# Nanobody substitutions against a Flavobacterium RidA family protein

The target was a RidA family protein from Flavobacterium.

Target sequence: MDLKAQTIATFQNLERQLQNCNATFKDVVKMNTYIVNFNPEMDLPIFRKVRKHFLGNENYPASTLVGIQSLGRKEWLIEIEAIAVVQ

Starting nanobody, numbered sequentially along its chain: DVQLVESGGGLVQAGGSLRVSCAASGRTSRLLEMGWFRQAPGKEREFVAAIHWLLESTYYADSVKGRFTISRDSAKNTVYLQMNSLKPEDTAVYYCAASKLFLMGNTPRAGLWQYWGQGTQVTVSS

This is the structural model for those sequences.
Amino acid sequence: MDLKAQTIATFQNLERQLQNCNATFKDVVKMNTYIVNFNPEMDLPIFRKVRKHFLGNENYPASTLVGIQSLGRKEWLIEIEAIAVVQ
Amino acid sequence: DVQLVESGGGLVQAGGSLRVSCAASGRTSRLLEMGWFRQAPGKEREFVAAIHWLLESTYYADSVKGRFTISRDSAKNTVYLQMNSLKPEDTAVYYCAASKLFLMGNTPRAGLWQYWGQGTQVTVSS
């Protein structure tokens, strides 16, 4: 799977994890994104398009996106972690 | 939530062509996949073709590769299946399906699709 497919799958998995805690993306206050061998010109448009699909156009959480050399498996290109605040 | 309406089915002679369409309405903003399944009398519903909204990738059952083309009109939330070189064994009810989930390698599995149309009959005569 390429970066776009992995990004879609990653957001889908994060949404499932939020739902398990009775939360949604609207409850997320911090998001960290790690992209292997990050190329802003190529990768940011991909990431932003997928983020818009799941989170919409506004009120994004505090966000950090950094490039890294590798993740826990060679085939992984992206990882996203989030902190949500719920009642 | 999401409603799917098929149109364009009918009777066509073998070797001919037909285009069916599926319009999605309702809460469609989170749709990720749309596709087509078909069911002949006495047979299980089988996968035909699918298109992914964000990836813009297409998938086809082996039995239709090279003859059928799936496409979309994003402005109208509509998916088309152009069926060329039709054979009598293509005769079936064609169902539109949609999902808000990325199905990955499980696209042919009908049980994982969330929304279904009522179907449109395609009949191919000799």

Every structure and binding effect described here came from a computer prediction and is a plausible estimate, not a measurement.

## Round 1: L101H and M104I

The CDR3 substitutions L101H and M104I were predicted to diminish binding. In the starting nanobody, L101 rested against target Q12 and M104 against target M1. The variant could not be placed reliably on the target, so its contacts were unknown. Histidine is more polar than leucine, and isoleucine is less flexible than methionine, so either might have spoiled the fit. The starting sequence remained the working design.

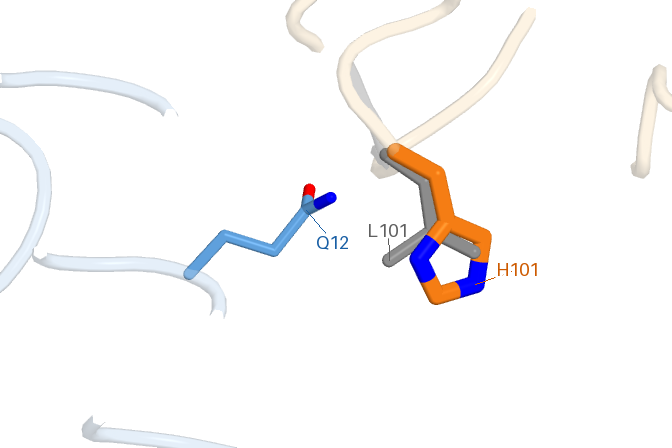
L101H is shown beside target Q12, with the old side chain in gray, the new one in orange and the target in blue. In every panel, a dashed line is a polar contact in that particular model; some don't hold up in repeat predictions, and the text doesn't count them.

## Round 2: L32M and H52N

Combining L32M in CDR1 with H52N in CDR2 was predicted to boost binding. Binder L32 had lain against target I8 and H53, and the longer, more flexible methionine kept those contacts while also reaching target F54. Binder H52 had only grazed target I8, and asparagine made no lasting contact. The added nonpolar contact offered a plausible explanation, although the effects of the two substitutions could not be separated. Both entered the working design.

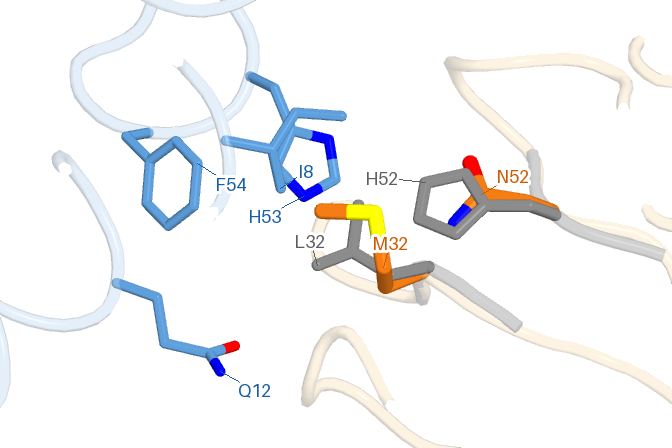
L32M and H52N are shown with target I8, Q12, H53 and F54.

## Round 3: M32L and L101F

Predicted binding diminished when M32L was paired with L101F. Leucine at binder position 32 again fell short of target F54, and binder R30 lost its contact with target H53. F101 met target Q12 just as leucine had, finding no new partner for its larger ring. The result was consistent with a preference for methionine at 32, but F101 could also have contributed. Neither substitution was kept.

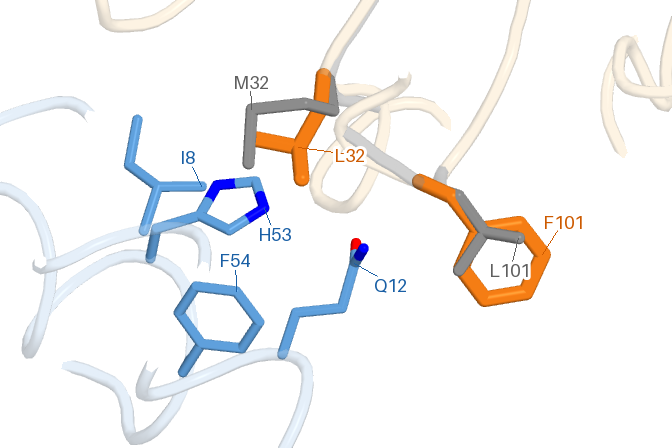
M32L and L101F are shown with target I8, Q12, H53 and F54.

## Round 4: L54K and L55W

Together, L54K and L55W in CDR2 were predicted to diminish binding sharply. In the working design, binder L54 made a backbone hydrogen bond to target K4 and nestled against target I8, V50 and H53. Binder L55 covered target K4, A5 and I8.

No dependable binding geometry emerged for the variant. Lysine may have been unwelcome on a largely nonpolar patch beside the positively charged target K4, and tryptophan may have been too bulky for the neighboring site. Both leucines stayed.

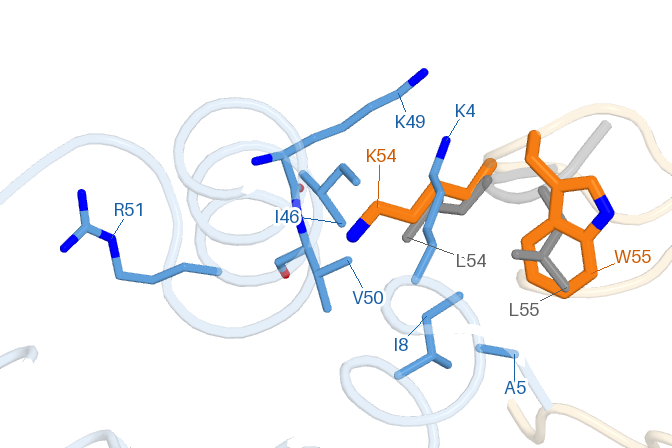
L54K and L55W are laid onto the earlier design's pose, near target K4, A5, I8, K49 and V50.

## Round 5: L31F

On its own, L31F in CDR1 was predicted to diminish binding. Leucine and phenylalanine each made only glancing contact with target H53, so the contacts did not explain the loss. The working design retained L31.

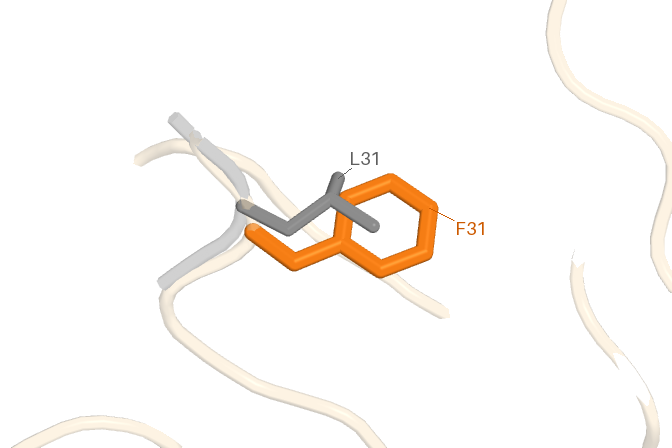
L31F is shown with no target residue near enough to be drawn.

## Round 6: L54M and F102Y

A boost in binding was predicted for L54M with F102Y. Binder M54 preserved the backbone hydrogen bond to target K4 and the contacts with target I8, V50 and H53, and it also lay against K4. A lysine side chain has a hydrocarbon stem, which can make a good partner for a flexible nonpolar residue.

In CDR3, Y102 kept the phenylalanine's contacts with target A5, I8 and A9 and its backbone hydrogen bond to target Q12, but no longer touched target M1. Binder M32 also lost target F54, so neither of those contacts appeared essential. Closer packing at binder position 54 may have helped, though the gain belonged to the pair. Both substitutions were carried forward.

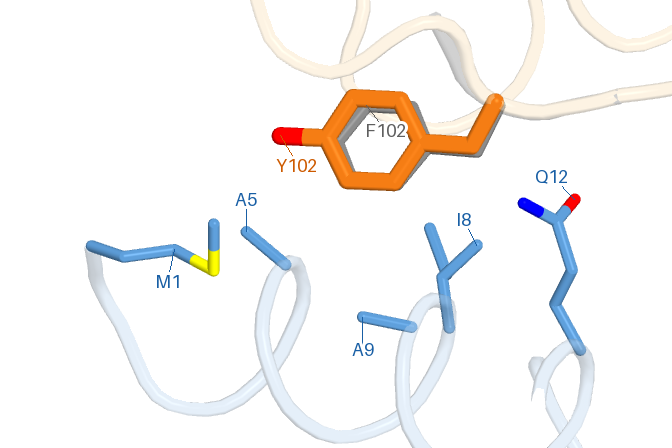
F102Y is shown with target M1, A5, I8, A9 and Q12.

## Round 7: L31T and Y102R

The pair L31T and Y102R was predicted to diminish binding greatly. Binder L31 had merely brushed target H53, whereas Y102 had covered target A5, I8 and A9. The variant's position on the target was too uncertain to assign contacts. Replacing a flat ring with a charged side chain over that nonpolar surface seemed the likelier cause, but round 5 had shown that position 31 could matter too. The working design was unchanged.

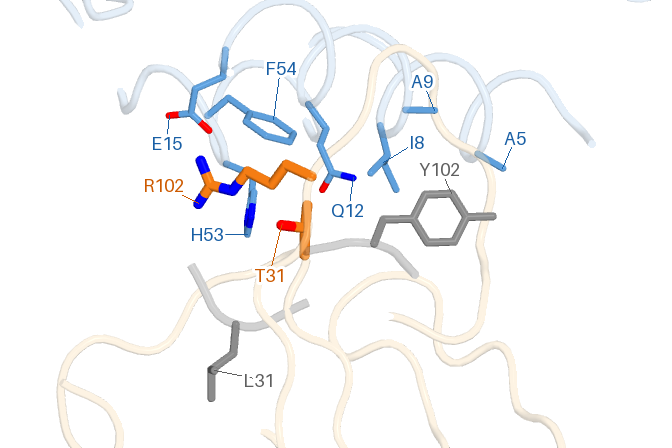
Y102R and L31T are laid onto the earlier design's pose, near target A5, I8, A9, Q12 and H53.

## Round 8: M54E

The single substitution M54E was predicted to diminish binding severely. Binder E54 kept the backbone hydrogen bond to target K4, formed a salt bridge with that lysine and still touched target I8. However, it gave up methionine's packing against target K4, V50 and H53.

An exposed salt bridge is often worth little, because water already solvates both charges well. Here it apparently could not repay the loss of nonpolar contact, and M54 was retained.

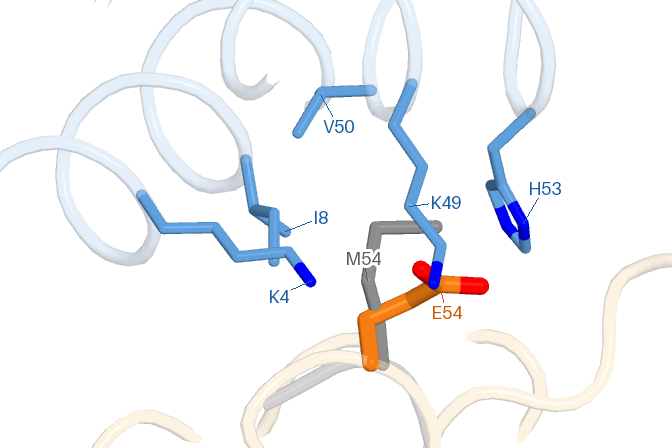
M54E is shown with target K4, I8, K49, V50 and H53.

## Round 9: R30I and L55V

With R30I and L55V, predicted binding diminished steeply. Binder R30, in CDR1, had formed a salt bridge with target E15 while lying against target H53 and F54. Binder L55 had contacted target K4, A5 and I8. The variant yielded no trustworthy model of the complex. Isoleucine could not supply arginine's charge, and the shorter valine may have left a gap at position 55. Both were discarded.

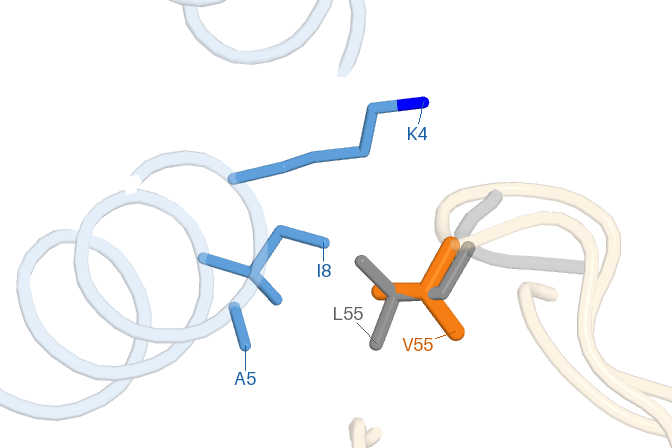
L55V is shown with target K4, A5 and I8.

## Round 10: W53L

W53L in CDR2 was predicted to boost binding. Neither tryptophan nor leucine at this binder position touched the target consistently, so direct contacts did not account for the gain. A smaller residue might have helped the loop present the adjacent M54 and L55, but that was conjecture. L53 joined the working design.

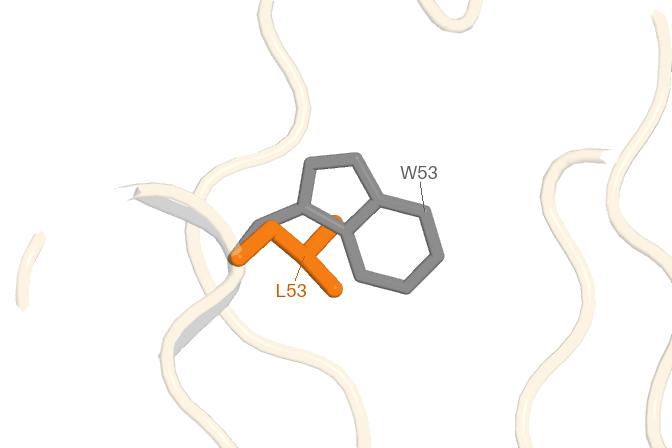
W53L is shown with no target residue near enough to be drawn.

## Round 11: R30L and M54Y

Introducing R30L and M54Y was predicted to diminish binding heavily. The variant could not be positioned with any certainty. Leucine removed the charge that had paired with target E15, while tyrosine put a rigid ring where binder M54 had fitted among target K4, I8, V50 and H53. Either change could have been responsible, and neither was adopted.

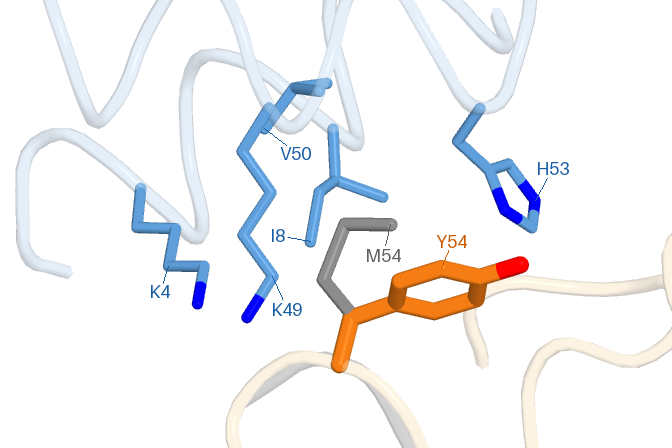
M54Y is laid onto the earlier design's pose, near target K4, I8, K49, V50 and H53.

## Round 12: R30H and L101Y

Binding was predicted to diminish markedly with R30H and L101Y. Binder H30 lost the salt bridge to target E15 and the contact with target F54, and only skimmed target H53. Y101 remained against target Q12, like the leucine before it. The visible losses pointed to position 30, where histidine was shorter than arginine and probably uncharged, although a cost from Y101 was not excluded. The working design kept R30 and L101.

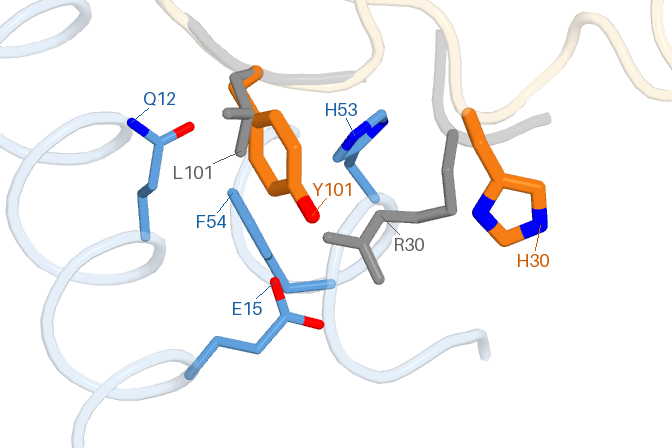
R30H and L101Y are shown with target Q12, E15, H53 and F54.

## Round 13: R30Y

R30Y alone was predicted to diminish binding drastically. No reliable bound arrangement was found. Tyrosine could in principle have stacked against target H53 or F54, but it could not form a salt bridge with target E15. This round isolated position 30 and supported the inference that arginine's combination of length and positive charge suited the site. R30 stayed.

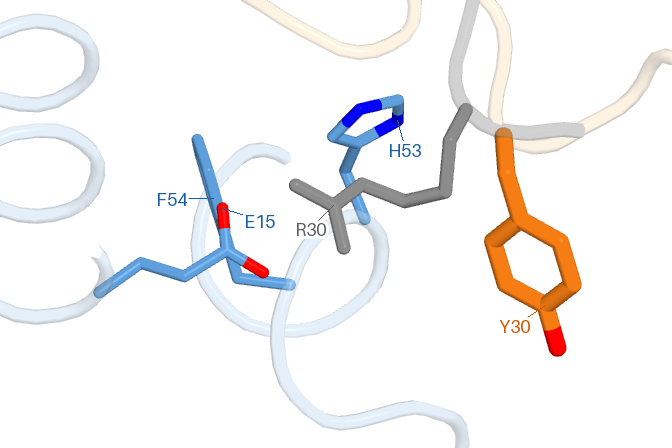
R30Y is shown with target E15, H53 and F54.

## Round 14: M54L and K100N

The substitutions M54L and K100N were predicted to diminish binding. Binder L54 held the backbone hydrogen bond to target K4 and still met target I8 and H53, but lost the packing against target K4 and V50. In CDR3, lysine and asparagine at 100 were both only marginally in touch with target Q12. Binder M32 regained target F54, evidently without making up the difference. Reduced packing at binder position 54 was a reasonable but unproven explanation, and the pair was set aside.

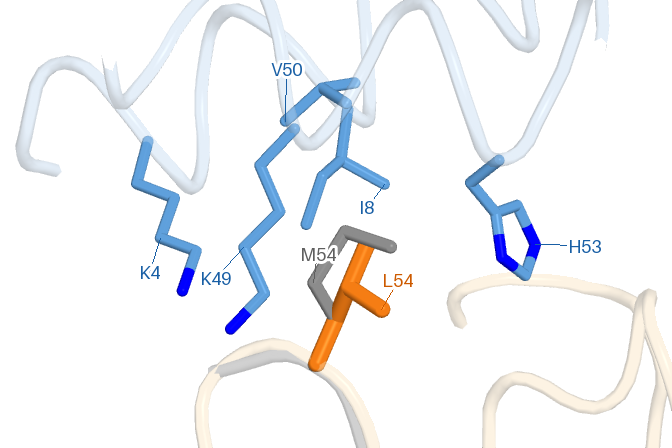
M54L is shown with target K4, I8, K49, V50 and H53.

## Round 15: M54L and Y102F

Reversing round 6 with M54L and Y102F was predicted to diminish binding. Binder L54 touched target I8, V50 and H53 and kept its backbone hydrogen bond, but again lacked methionine's packing against target K4. Binder F102 recovered target M1, and binder M32 recovered target F54. As in round 6, those contacts accompanied the less favored design, a reminder that more contacts need not mean a better fit. M54 and Y102 remained.

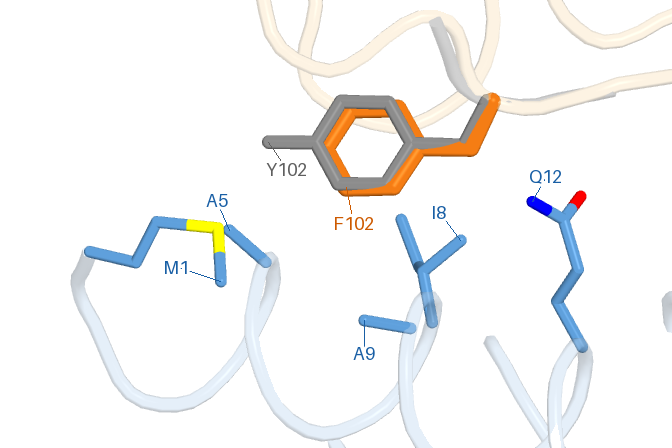
Y102F is shown with target M1, A5, I8, A9 and Q12.

## Round 16: L101Y and Y102M

L101Y with Y102M was predicted to diminish binding strongly. Binder Y101 still touched target Q12. M102 retained target I8 and A9 and the backbone hydrogen bond to Q12, but lost target A5. Elsewhere, binder S29 gained a backbone hydrogen bond to target H53. Methionine may have covered the flat, alanine-rich surface less well than a ring, although Y101 was present both here and in round 12 and could have shared the blame. Neither substitution was carried forward.

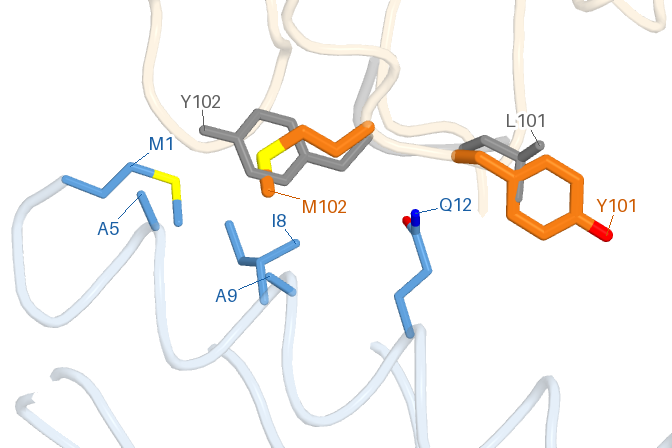
Y102M and L101Y are shown with target M1, A5, I8, A9 and Q12.

## The final design

The best design overall was the one reached in round 10, carrying L32M, H52N, W53L, L54M and F102Y. Together these were predicted to boost binding greatly over the start, with moderate confidence in the modelled interface.

Final sequence: DVQLVESGGGLVQAGGSLRVSCAASGRTSRLMEMGWFRQAPGKEREFVAAINLMLESTYYADSVKGRFTISRDSAKNTVYLQMNSLKPEDTAVYYCAASKLYLMGNTPRAGLWQYWGQGTQVTVSS

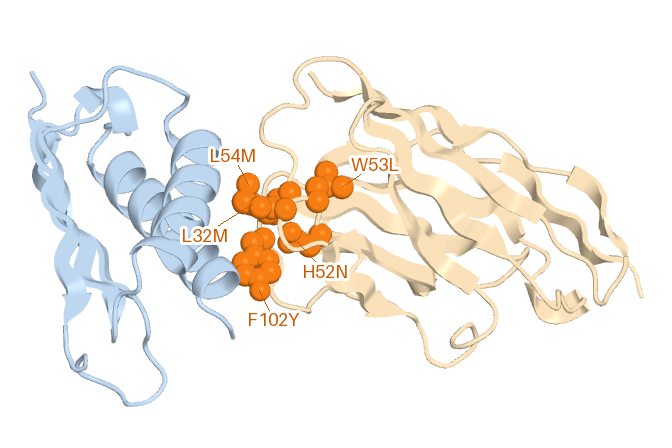
The final complex is shown with the target in pale blue, the binder in pale orange and the side chains that differ from the start as orange spheres.

## What the target wanted from a binder

The predictions favored nonpolar coverage of a helical surface centered on target I8, which binder positions 32, 54, 55 and 102 all touched. Methionine was preferred at 32, against target I8 and H53, and at 54, among target K4, I8, V50 and H53. Leucine served at 55, and an aromatic ring, tyrosine in the best design, at 102 over target A5 and A9. Positions 54 and 102 also made backbone hydrogen bonds to target K4 and Q12, respectively. Most of these preferences came from paired substitutions and were therefore tentative.

Beside that patch, the predictions favored arginine at binder position 30, paired with target E15 and lying against target H53 and F54. They also favored leucine at 101, against target Q12. At binder positions with little direct contact, leucine was preferred to phenylalanine at 31 and to tryptophan at 53.

The clearest things to avoid were replacing R30 and trading the nonpolar packing at binder position 54 for a charge, even one that formed a salt bridge. Variants with rings at 54, 55 or 101, or without a ring at 102, also fared poorly in the predictions, though always alongside another substitution.